Editing a nanobody against ComA operon protein 2

The target is ComA operon protein 2 from Actinomycetota, possibly a single domain of it: MEIDPKNFPRDGFLELLGVEVIDLTPERCEVRLEINDTHHQPYGIVHGGVYCTLAESAASVGAVMAIGGKPAVGMSNHTDFLRSMREGTITAVATPIHVGRSSQLWEVDMTDQEGRKVAQSKVRLFNLPDGVAD

The starting binder is a nanobody, numbered sequentially like the target: EVQLVESGGGVVQPGGSLRLSCAASGSSVSINVMAWYRQAPGKQRELVALILPDGRIISADSVKGRFTISRVNAKDTVYLQMNSLRPEDTALYYCYMNKVVGEKEYEYWGQGTLVTVSS

Predicted structure:
Amino acid sequence: MEIDPKNFPRDGFLELLGVEVIDLTPERCEVRLEINDTHHQPYGIVHGGVYCTLAESAASVGAVMAIGGKPAVGMSNHTDFLRSMREGTITAVATPIHVGRSSQLWEVDMTDQEGRKVAQSKVRLFNLPDGVAD
Amino acid sequence: EVQLVESGGGVVQPGGSLRLSCAASGSSVSINVMAWYRQAPGKQRELVALILPDGRIISADSVKGRFTISRVNAKDTVYLQMNSLRPEDTALYYCYMNKVVGEKEYEYWGQGTLVTVSS
Repeated sequence: MEIDPKNFPRDGFLELLGVEVIDLTPERCEVRLEINDTHHQPYGIVHGGVYCTLAESAASVGAVMAIGGKPAVGMSNHTDFLRSMREGTITAVATPIHVGRSSQLWEVDMTDQEGRKVAQSKVRLFNLPDGVAD
Repeated sequence: EVQLVESGGGVVQPGGSLRLSCAASGSSVSINVMAWYRQAPGKQRELVALILPDGRIISADSVKGRFTISRVNAKDTVYLQMNSLRPEDTALYYCYMNKVVGEKEYEYWGQGTLVTVSS
């Protein structure tokens, strides 16, 4: 059986939320989430934290791929909430703005199942030097 | 102009301790990635420890449990507390700052402070 180099271990939070990686290259990471009740805030729309998590996940995975599989850690996540959702599918696409020697800046565009923009993020990461672990 | 000035290096016996200081000017230690690197003779420069703007600390495996990076934001100073020193810790220790402005990143290095661990 061939091991797909694009398969990444999921942590418990991404698995709990149901986040799927759809496409992954050094210049693009696409993740998707089917909305269910666990994603709702108390008034029944998708919790803002879900968008932040999608952005962080897509950008982090993309950032690691952009530097050849070496680790990078998140430094900041700035997310604008543009359109509320109650149900459907959120697609998050991360693309790089800057991939530097020591740091990266990624833009994440999030859309609903009809292609309408629902959130947008910028995620900054620091590339860890060799010899350390996360 | 960012300037980083290290101090606190010296000669110490194995098992001893030293505290290095890095005084930063021209930018704040609180908003930048700050780190200590070291370079032993004939070897490549390697990370010792770093501290992120949010306070997370990441250290090299070789120094975990022995070395601690910290910072005092009001003084714009970063420290490296080195305990249980070993001869292999002998190196020139450099303070490092990574500053990001928009889409650009800038790296700054101090001149280095020498730590010698010998009997």

Every structure and binding effect described here comes from computation, not experiment.

Q: Round 1 puts proline in place of the binder's Val33 (CDR1) and valine in place of Leu52 (CDR2). Both old residues touch the target's Phe126, and Leu52 also meets Val73. Is the predicted effect on affinity positive, negative, or null?

A: Negative, so the starting design remains the incumbent, the best so far. No reliable pose emerges. Valine may be too short to reach these hydrophobic partners, but either edit could be responsible.

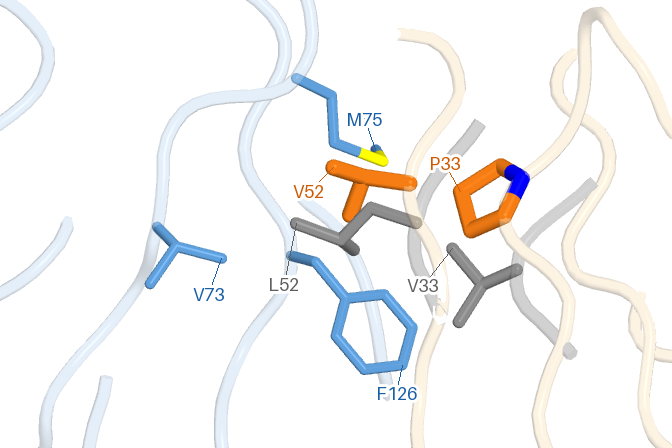
Proline at 33 and valine at 52 near Val73, Met75 and Phe126, with old side chains gray, new ones orange and target residues blue. The close-ups each come from a single predicted structure, whose polar contacts are dashed; the text goes by what most predictions agree on, which may be fewer bonds.

Q: Round 2 tries threonine in place of Ile31, proline in place of Val33 and isoleucine in place of Tyr96 (CDR3). Ile31 has no steady contact, Val33 touches the target's Phe126, and Tyr96 hydrogen-bonds to its Ser102. Would this variant be expected to beat the incumbent?

A: Most likely, yes, and all three edits carry forward. Pro33 packs against Met75 as well as Phe126, while Thr31 and Ile96 make no lasting contact. The binder's Pro53 now meets Met75 too, and its Glu105 bonds to the target's His98, though some hydrogen bonds elsewhere go. Better hydrophobic packing may explain the gain, but no edit is isolated.

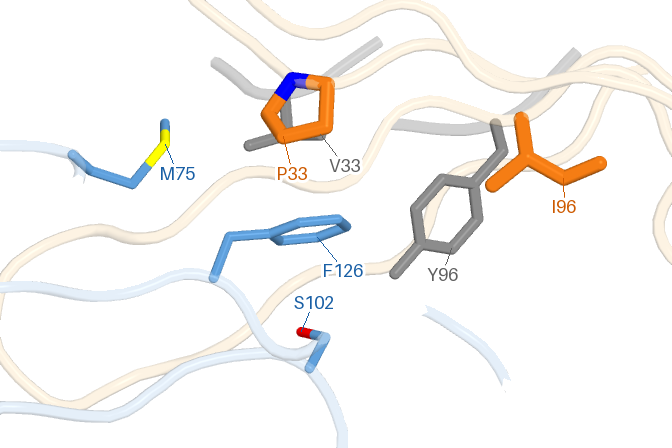
Proline at 33 and isoleucine at 96, with the target's Met75, Ser102 and Phe126.

Q: Round 3 has serine in place of Pro53, leucine in place of Arg56 and aspartate in place of Glu105. Pro53 touches the target's Met75 and Arg56 its Val73, while Glu105 hydrogen-bonds to its His98 and its Arg101–Ser103 stretch. Would you expect this to help engagement?

A: No, it should hinder engagement. The binder's placement becomes uncertain. Aspartate keeps the charge but may be too short for those bonds, and serine offers Met75 less nonpolar surface.

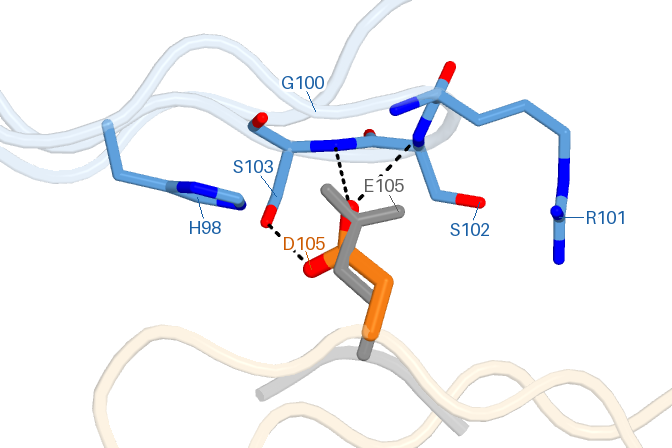
Aspartate at 105 beside the target's His98 and Gly100–Ser103.

Q: In round 4, would leucine in place of Pro33, which rests on the target's Met75 and Phe126, be a predicted gain or loss?

A: A large loss, with no dependable pose. Leucine is also hydrophobic, so the likely trouble is its extra bulk or the loss of proline's backbone constraint.

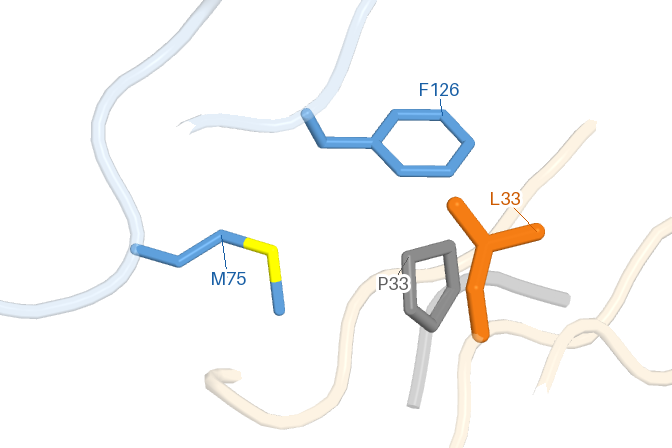
Leucine at 33 with the target's Met75 and Phe126.

Q: Round 5 uses valine in place of Ser59, which grazes the target's Val132, and glutamine in place of Glu105, which bonds to its His98 and Arg101–Ser103. What is the computed binding outcome?

A: A large reduction, and the complex is poorly defined. Glutamine matches glutamate in length but is neutral, and a carboxylate probably accepts hydrogen bonds from this loop better. Val59 may share the blame.

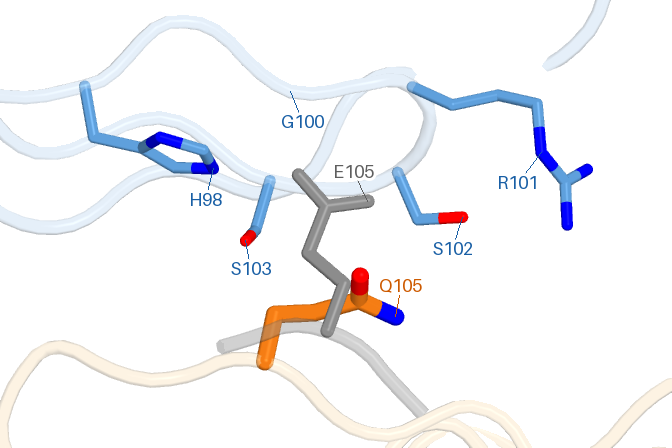
Glutamine at 105 beside the target's His98 and Gly100–Ser103.

Q: Round 6 places leucine at Asn98, which touches the target's Phe126, and aspartate at Glu107, which forms a salt bridge with its Arg101. Briefly, what does this do to predicted binding?

A: Impairs it. The model settles on no clear pose. The shorter acid may miss Arg101, or leucine may fit poorly against Phe126.

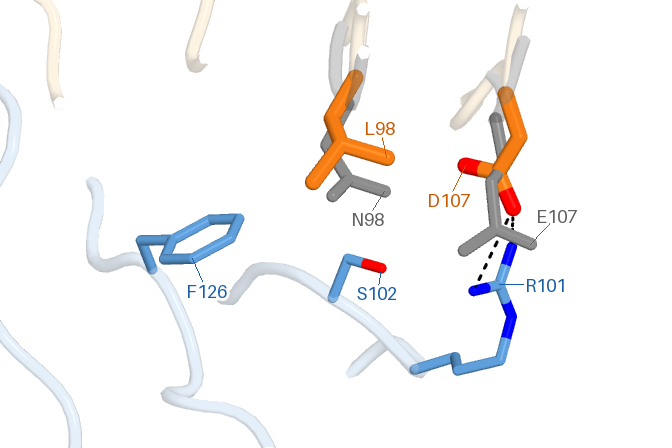
Leucine at 98 and aspartate at 107, with the target's Arg101, Ser102 and Phe126.

Q: Round 7 puts tyrosine in place of Leu52, leucine in place of Pro53 and glutamine in place of Arg56. The old residues touch the target's Phe126, Met75 and Val73, respectively. Is the modelled effect on affinity positive, negative, or null?

A: Strongly negative, without a trustworthy pose. Larger side chains at 52 and 53 may disturb CDR2's fit on this nonpolar patch.

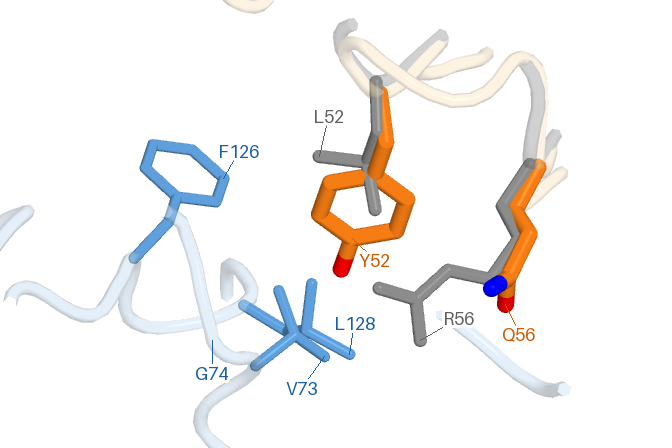
Tyrosine at 52 and glutamine at 56, laid onto the earlier design's pose, with the target's Val73, Gly74, Phe126 and Leu128.

Q: Round 8 tests leucine in place of Gly102, whose backbone hydrogen-bonds to the target's Arg124. If built, would it be expected to outdo the incumbent?

A: Probably not; it would fall short. The bond survives, and the binder's Arg56 even regains one to the target's Gly74 backbone, so contacts do not explain the drop. CDR3 may need glycine's conformational freedom here.

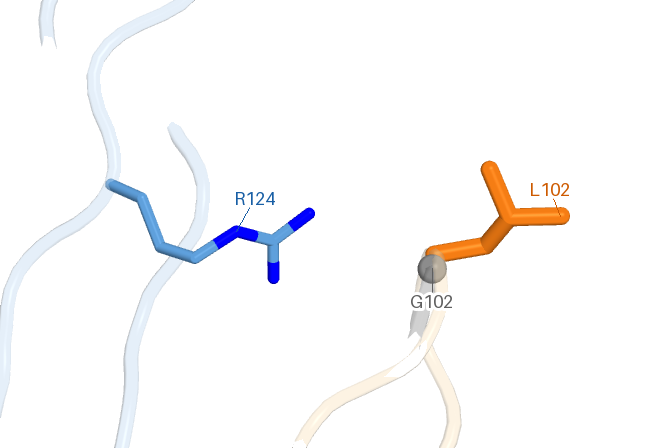
Leucine at 102 with the target's Arg124.

Q: Round 9 has methionine in place of Leu52, valine in place of Ile58 and glycine in place of Glu105. Leu52 touches the target's Phe126, Ile58 its Leu128 and Val132, and Glu105 its His98 and Gly100–Ser103. Would you expect better engagement?

A: No, engagement should suffer, and no firm pose appears. Glycine removes the whole hydrogen-bonding side chain, making it the likeliest of the three culprits.

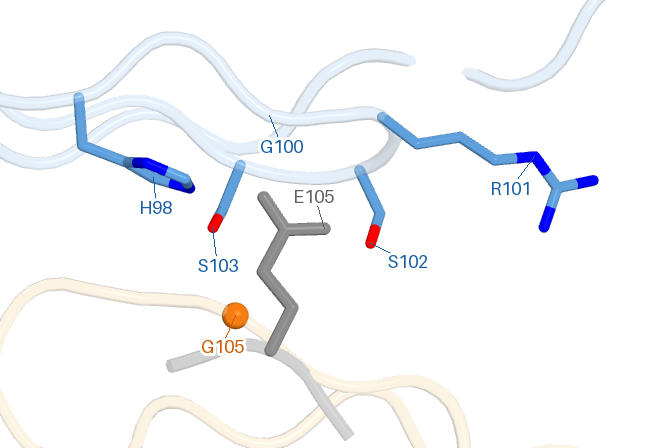
Glycine at 105 beside the target's His98 and Gly100–Ser103.

Q: Round 10 tries phenylalanine in place of Pro33, which meets the target's Met75 and Phe126, and valine in place of Arg56, which meets its Val73. Is that a predicted gain or loss?

A: A large loss, leaving the pose unresolved. As with leucine, crowding at 33 is plausible, though Val56 may contribute.

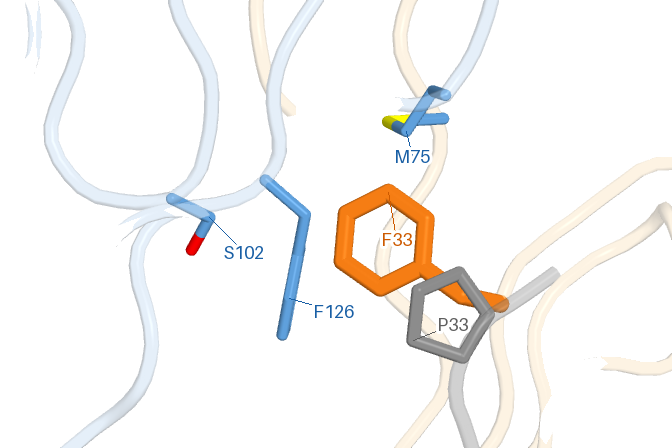
Phenylalanine at 33 with the target's Met75, Ser102 and Phe126.

Q: In round 11, what is the modelled binding outcome of alanine in place of Val100, which only brushes the target's Ser103 and Arg124?

A: An improvement, giving a new incumbent. Ala100 packs against Arg124. The binder's Glu103 gains a backbone hydrogen bond with the target's His98, and Glu105 recovers one to the target's Ser103 backbone. The smaller side chain probably lets CDR3 settle closer.

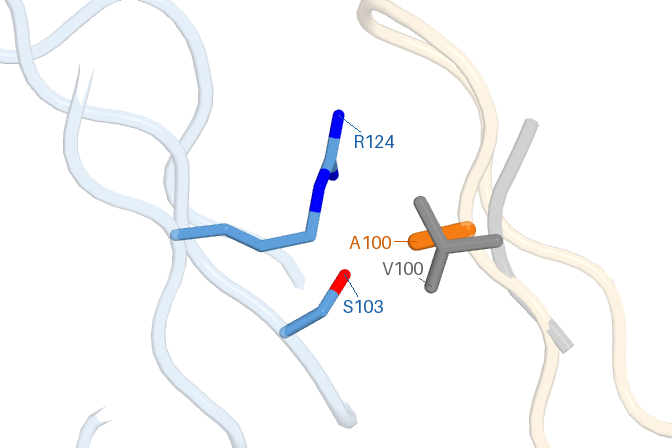
Alanine at 100 with the target's Ser103 and Arg124.

Q: Round 12 puts tryptophan in place of Ile58, which touches the target's Leu128 and Val132, and threonine in place of Glu105, which bonds to its His98 and Arg101–Ser103. In short, what happens to predicted binding?

A: It is badly impaired. Trp58 touches only Val132, and Thr105 holds only Ser103. The binder's Glu103 trades its His98 bond for contact with the target's Leu105 and a salt bridge to its Lys122. That apparently cannot replace Glu105's network.

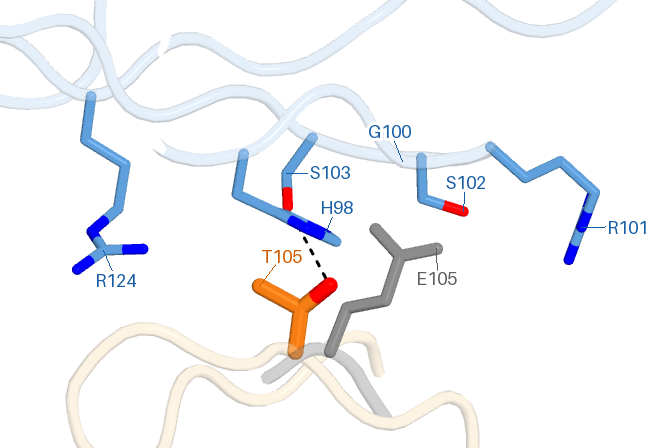
Threonine at 105 with the target's His98, Gly100–Ser103 and Arg124.

Q: Round 13 uses phenylalanine in place of Pro33, threonine in place of Asn98 and tryptophan in place of Glu107. Pro33 and Asn98 touch the target's Phe126, Pro33 also meets Met75, and Glu107 pairs with Arg101. Is the computed effect on affinity positive, negative, or null?

A: Strongly negative, with no convincing pose. Phe33 is again suspect, although tryptophan also rules out the salt bridge.

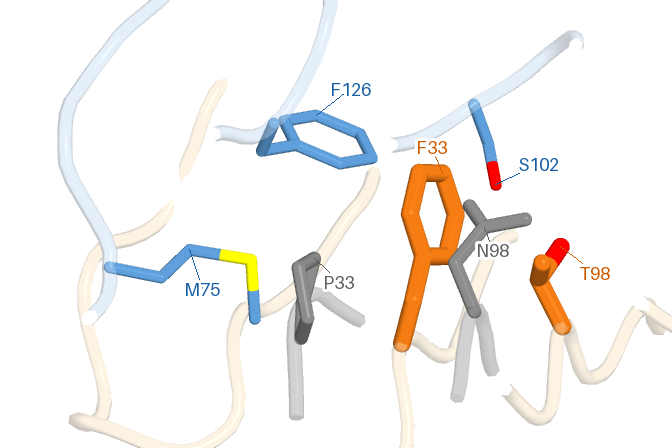
Phenylalanine at 33 and threonine at 98, with the target's Met75, Ser102 and Phe126.

Q: Round 14 has tryptophan in place of both Ile58, which touches the target's Leu128 and Val132, and Asn98, which touches its Phe126. Would this variant be expected to beat the incumbent?

A: Most likely, yes, by a wide margin, and both edits are kept. Trp58 rests on Val132, and Trp98 spans the target's Ser102, Phe126 and Pro129. The binder's Leu50 moves from Phe126 to Val132, its Leu47 leaves Val132, and Glu107 loses its salt bridge. Broad aromatic packing probably outweighs these losses, though neither tryptophan is tested alone. Trp58's presence here points to Thr105 as the problem in round 12.

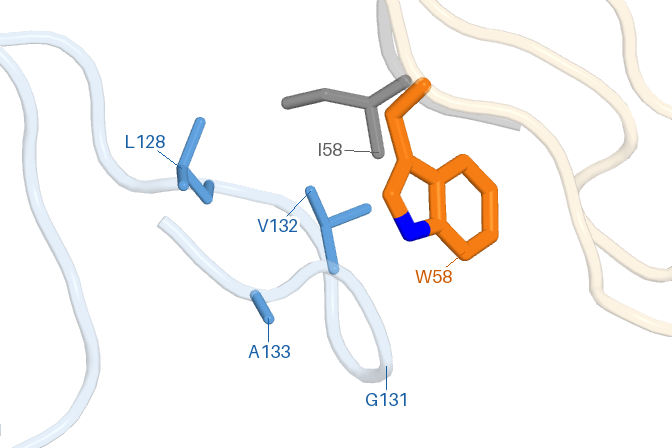
Tryptophan at 58 with the target's Leu128, Gly131, Val132 and Ala133.

Q: Round 15 tries asparagine in place of Leu50, aspartate in place of Val101 and glutamine in place of Gly102. Leu50 touches the target's Val132, Val101 skims its Arg124, and Gly102's backbone bonds to that arginine. Would you expect this to aid engagement?

A: No, it should greatly hinder it. No pose is dependable. Polar asparagine probably suits Val132 poorly, and losing glycine already hurt in round 8.

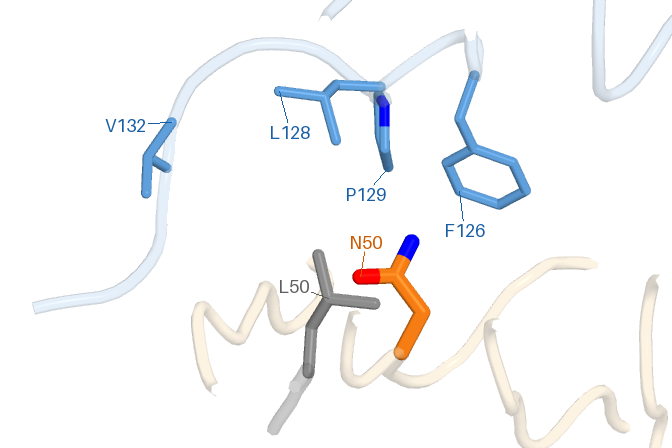
Asparagine at 50 with the target's Phe126, Leu128, Pro129 and Val132.

Q: In round 16, would lysine in place of Glu105, which engages the target's His98 and Gly100–Ser103, be a predicted gain or loss?

A: A large loss, and the binder has no clear placement. Lysine likely fails because it brings a positive hydrogen-bond donor next to Arg101, where backbone amides call for an acceptor.

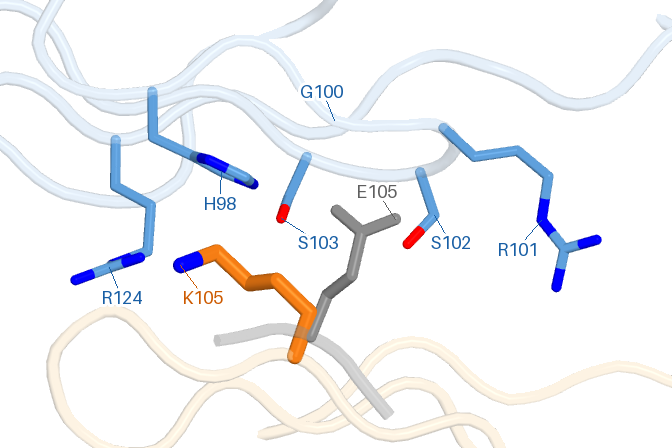
Lysine at 105 with the target's His98, Gly100–Ser103 and Arg124.

Q: Round 17 puts asparagine in place of Leu50 and lysine in place of Leu52, which touch the target's Val132 and Phe126, respectively. What is the predicted binding outcome?

A: A large reduction, with the pose in doubt. Burying polar or charged groups against these hydrophobic residues is probably costly.

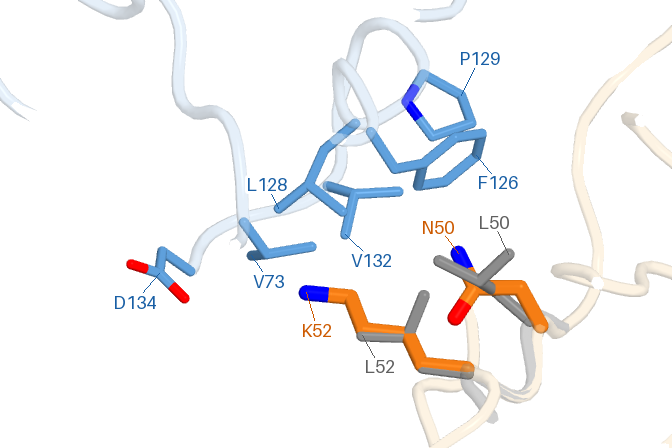
Asparagine at 50 and lysine at 52, laid onto the earlier design's pose, with the target's Val73, Phe126, Leu128, Pro129, Val132 and Asp134.

Q: Round 18 uses methionine in place of Pro53, which touches the target's Met75, and histidine in place of Glu105, which engages its His98 and Gly100–Ser103. Briefly, what does this do to modelled binding?

A: Impairs it severely. Met53 still reaches Met75 and Glu107 regains its salt bridge, but His105 bonds only to His98, which the binder's Glu103 no longer touches. Losing the bonds to the target's loop is the likely cause.

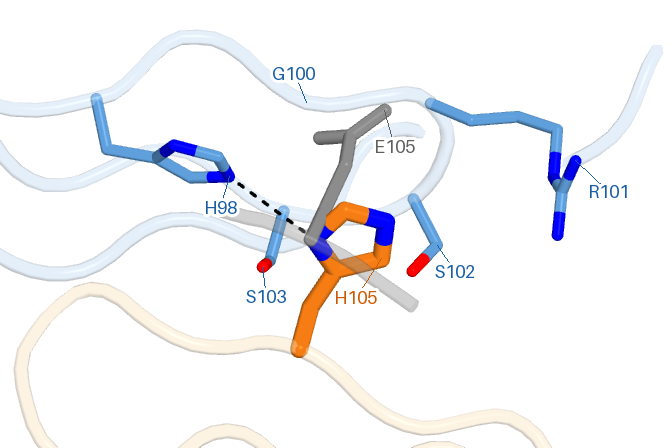
Histidine at 105 beside the target's His98 and Gly100–Ser103.

The best design is that of round 14, carrying Thr31, Pro33, Trp58, Ile96, Trp98 and Ala100. It is predicted to bind far better than the start, with a confidently modelled interface: EVQLVESGGGVVQPGGSLRLSCAASGSSVSTNPMAWYRQAPGKQRELVALILPDGRIWSADSVKGRFTISRVNAKDTVYLQMNSLRPEDTALYYCIMWKAVGEKEYEYWGQGTLVTVSS

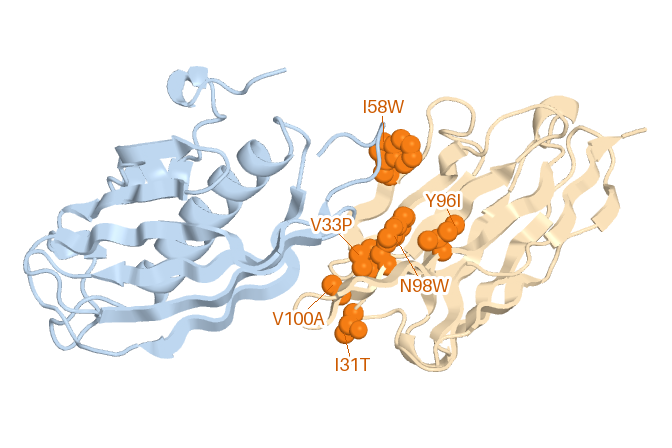
The final complex, with the target pale blue, the binder pale orange and side chains that differ from the start as orange spheres.

The predictions favor a polar anchor alongside fitted hydrophobic packing. The anchor is the binder's Glu105, bonded to the target's His98 and Arg101–Ser103. It appears to need both length and negative charge, since every variant replacing it loses. Small residues, Ala100 and Gly102, suit the approach to the target's Arg124, while the binder's Glu103 lies against Ile97 and His98.

For packing, the predictions favor compact prolines at 33 and 53 against the target's Met75, and Pro33, Leu52 and Trp98 around its Phe126. Trp98 and the framework's Leu47 cover the target's Pro129, while Leu50 and Trp58 cover its Val132. They argue against bulk at 33, polar side chains at 50 and 52, and replacing Gly102 or Glu105, although the evidence at 50 and 52 comes only from combined edits.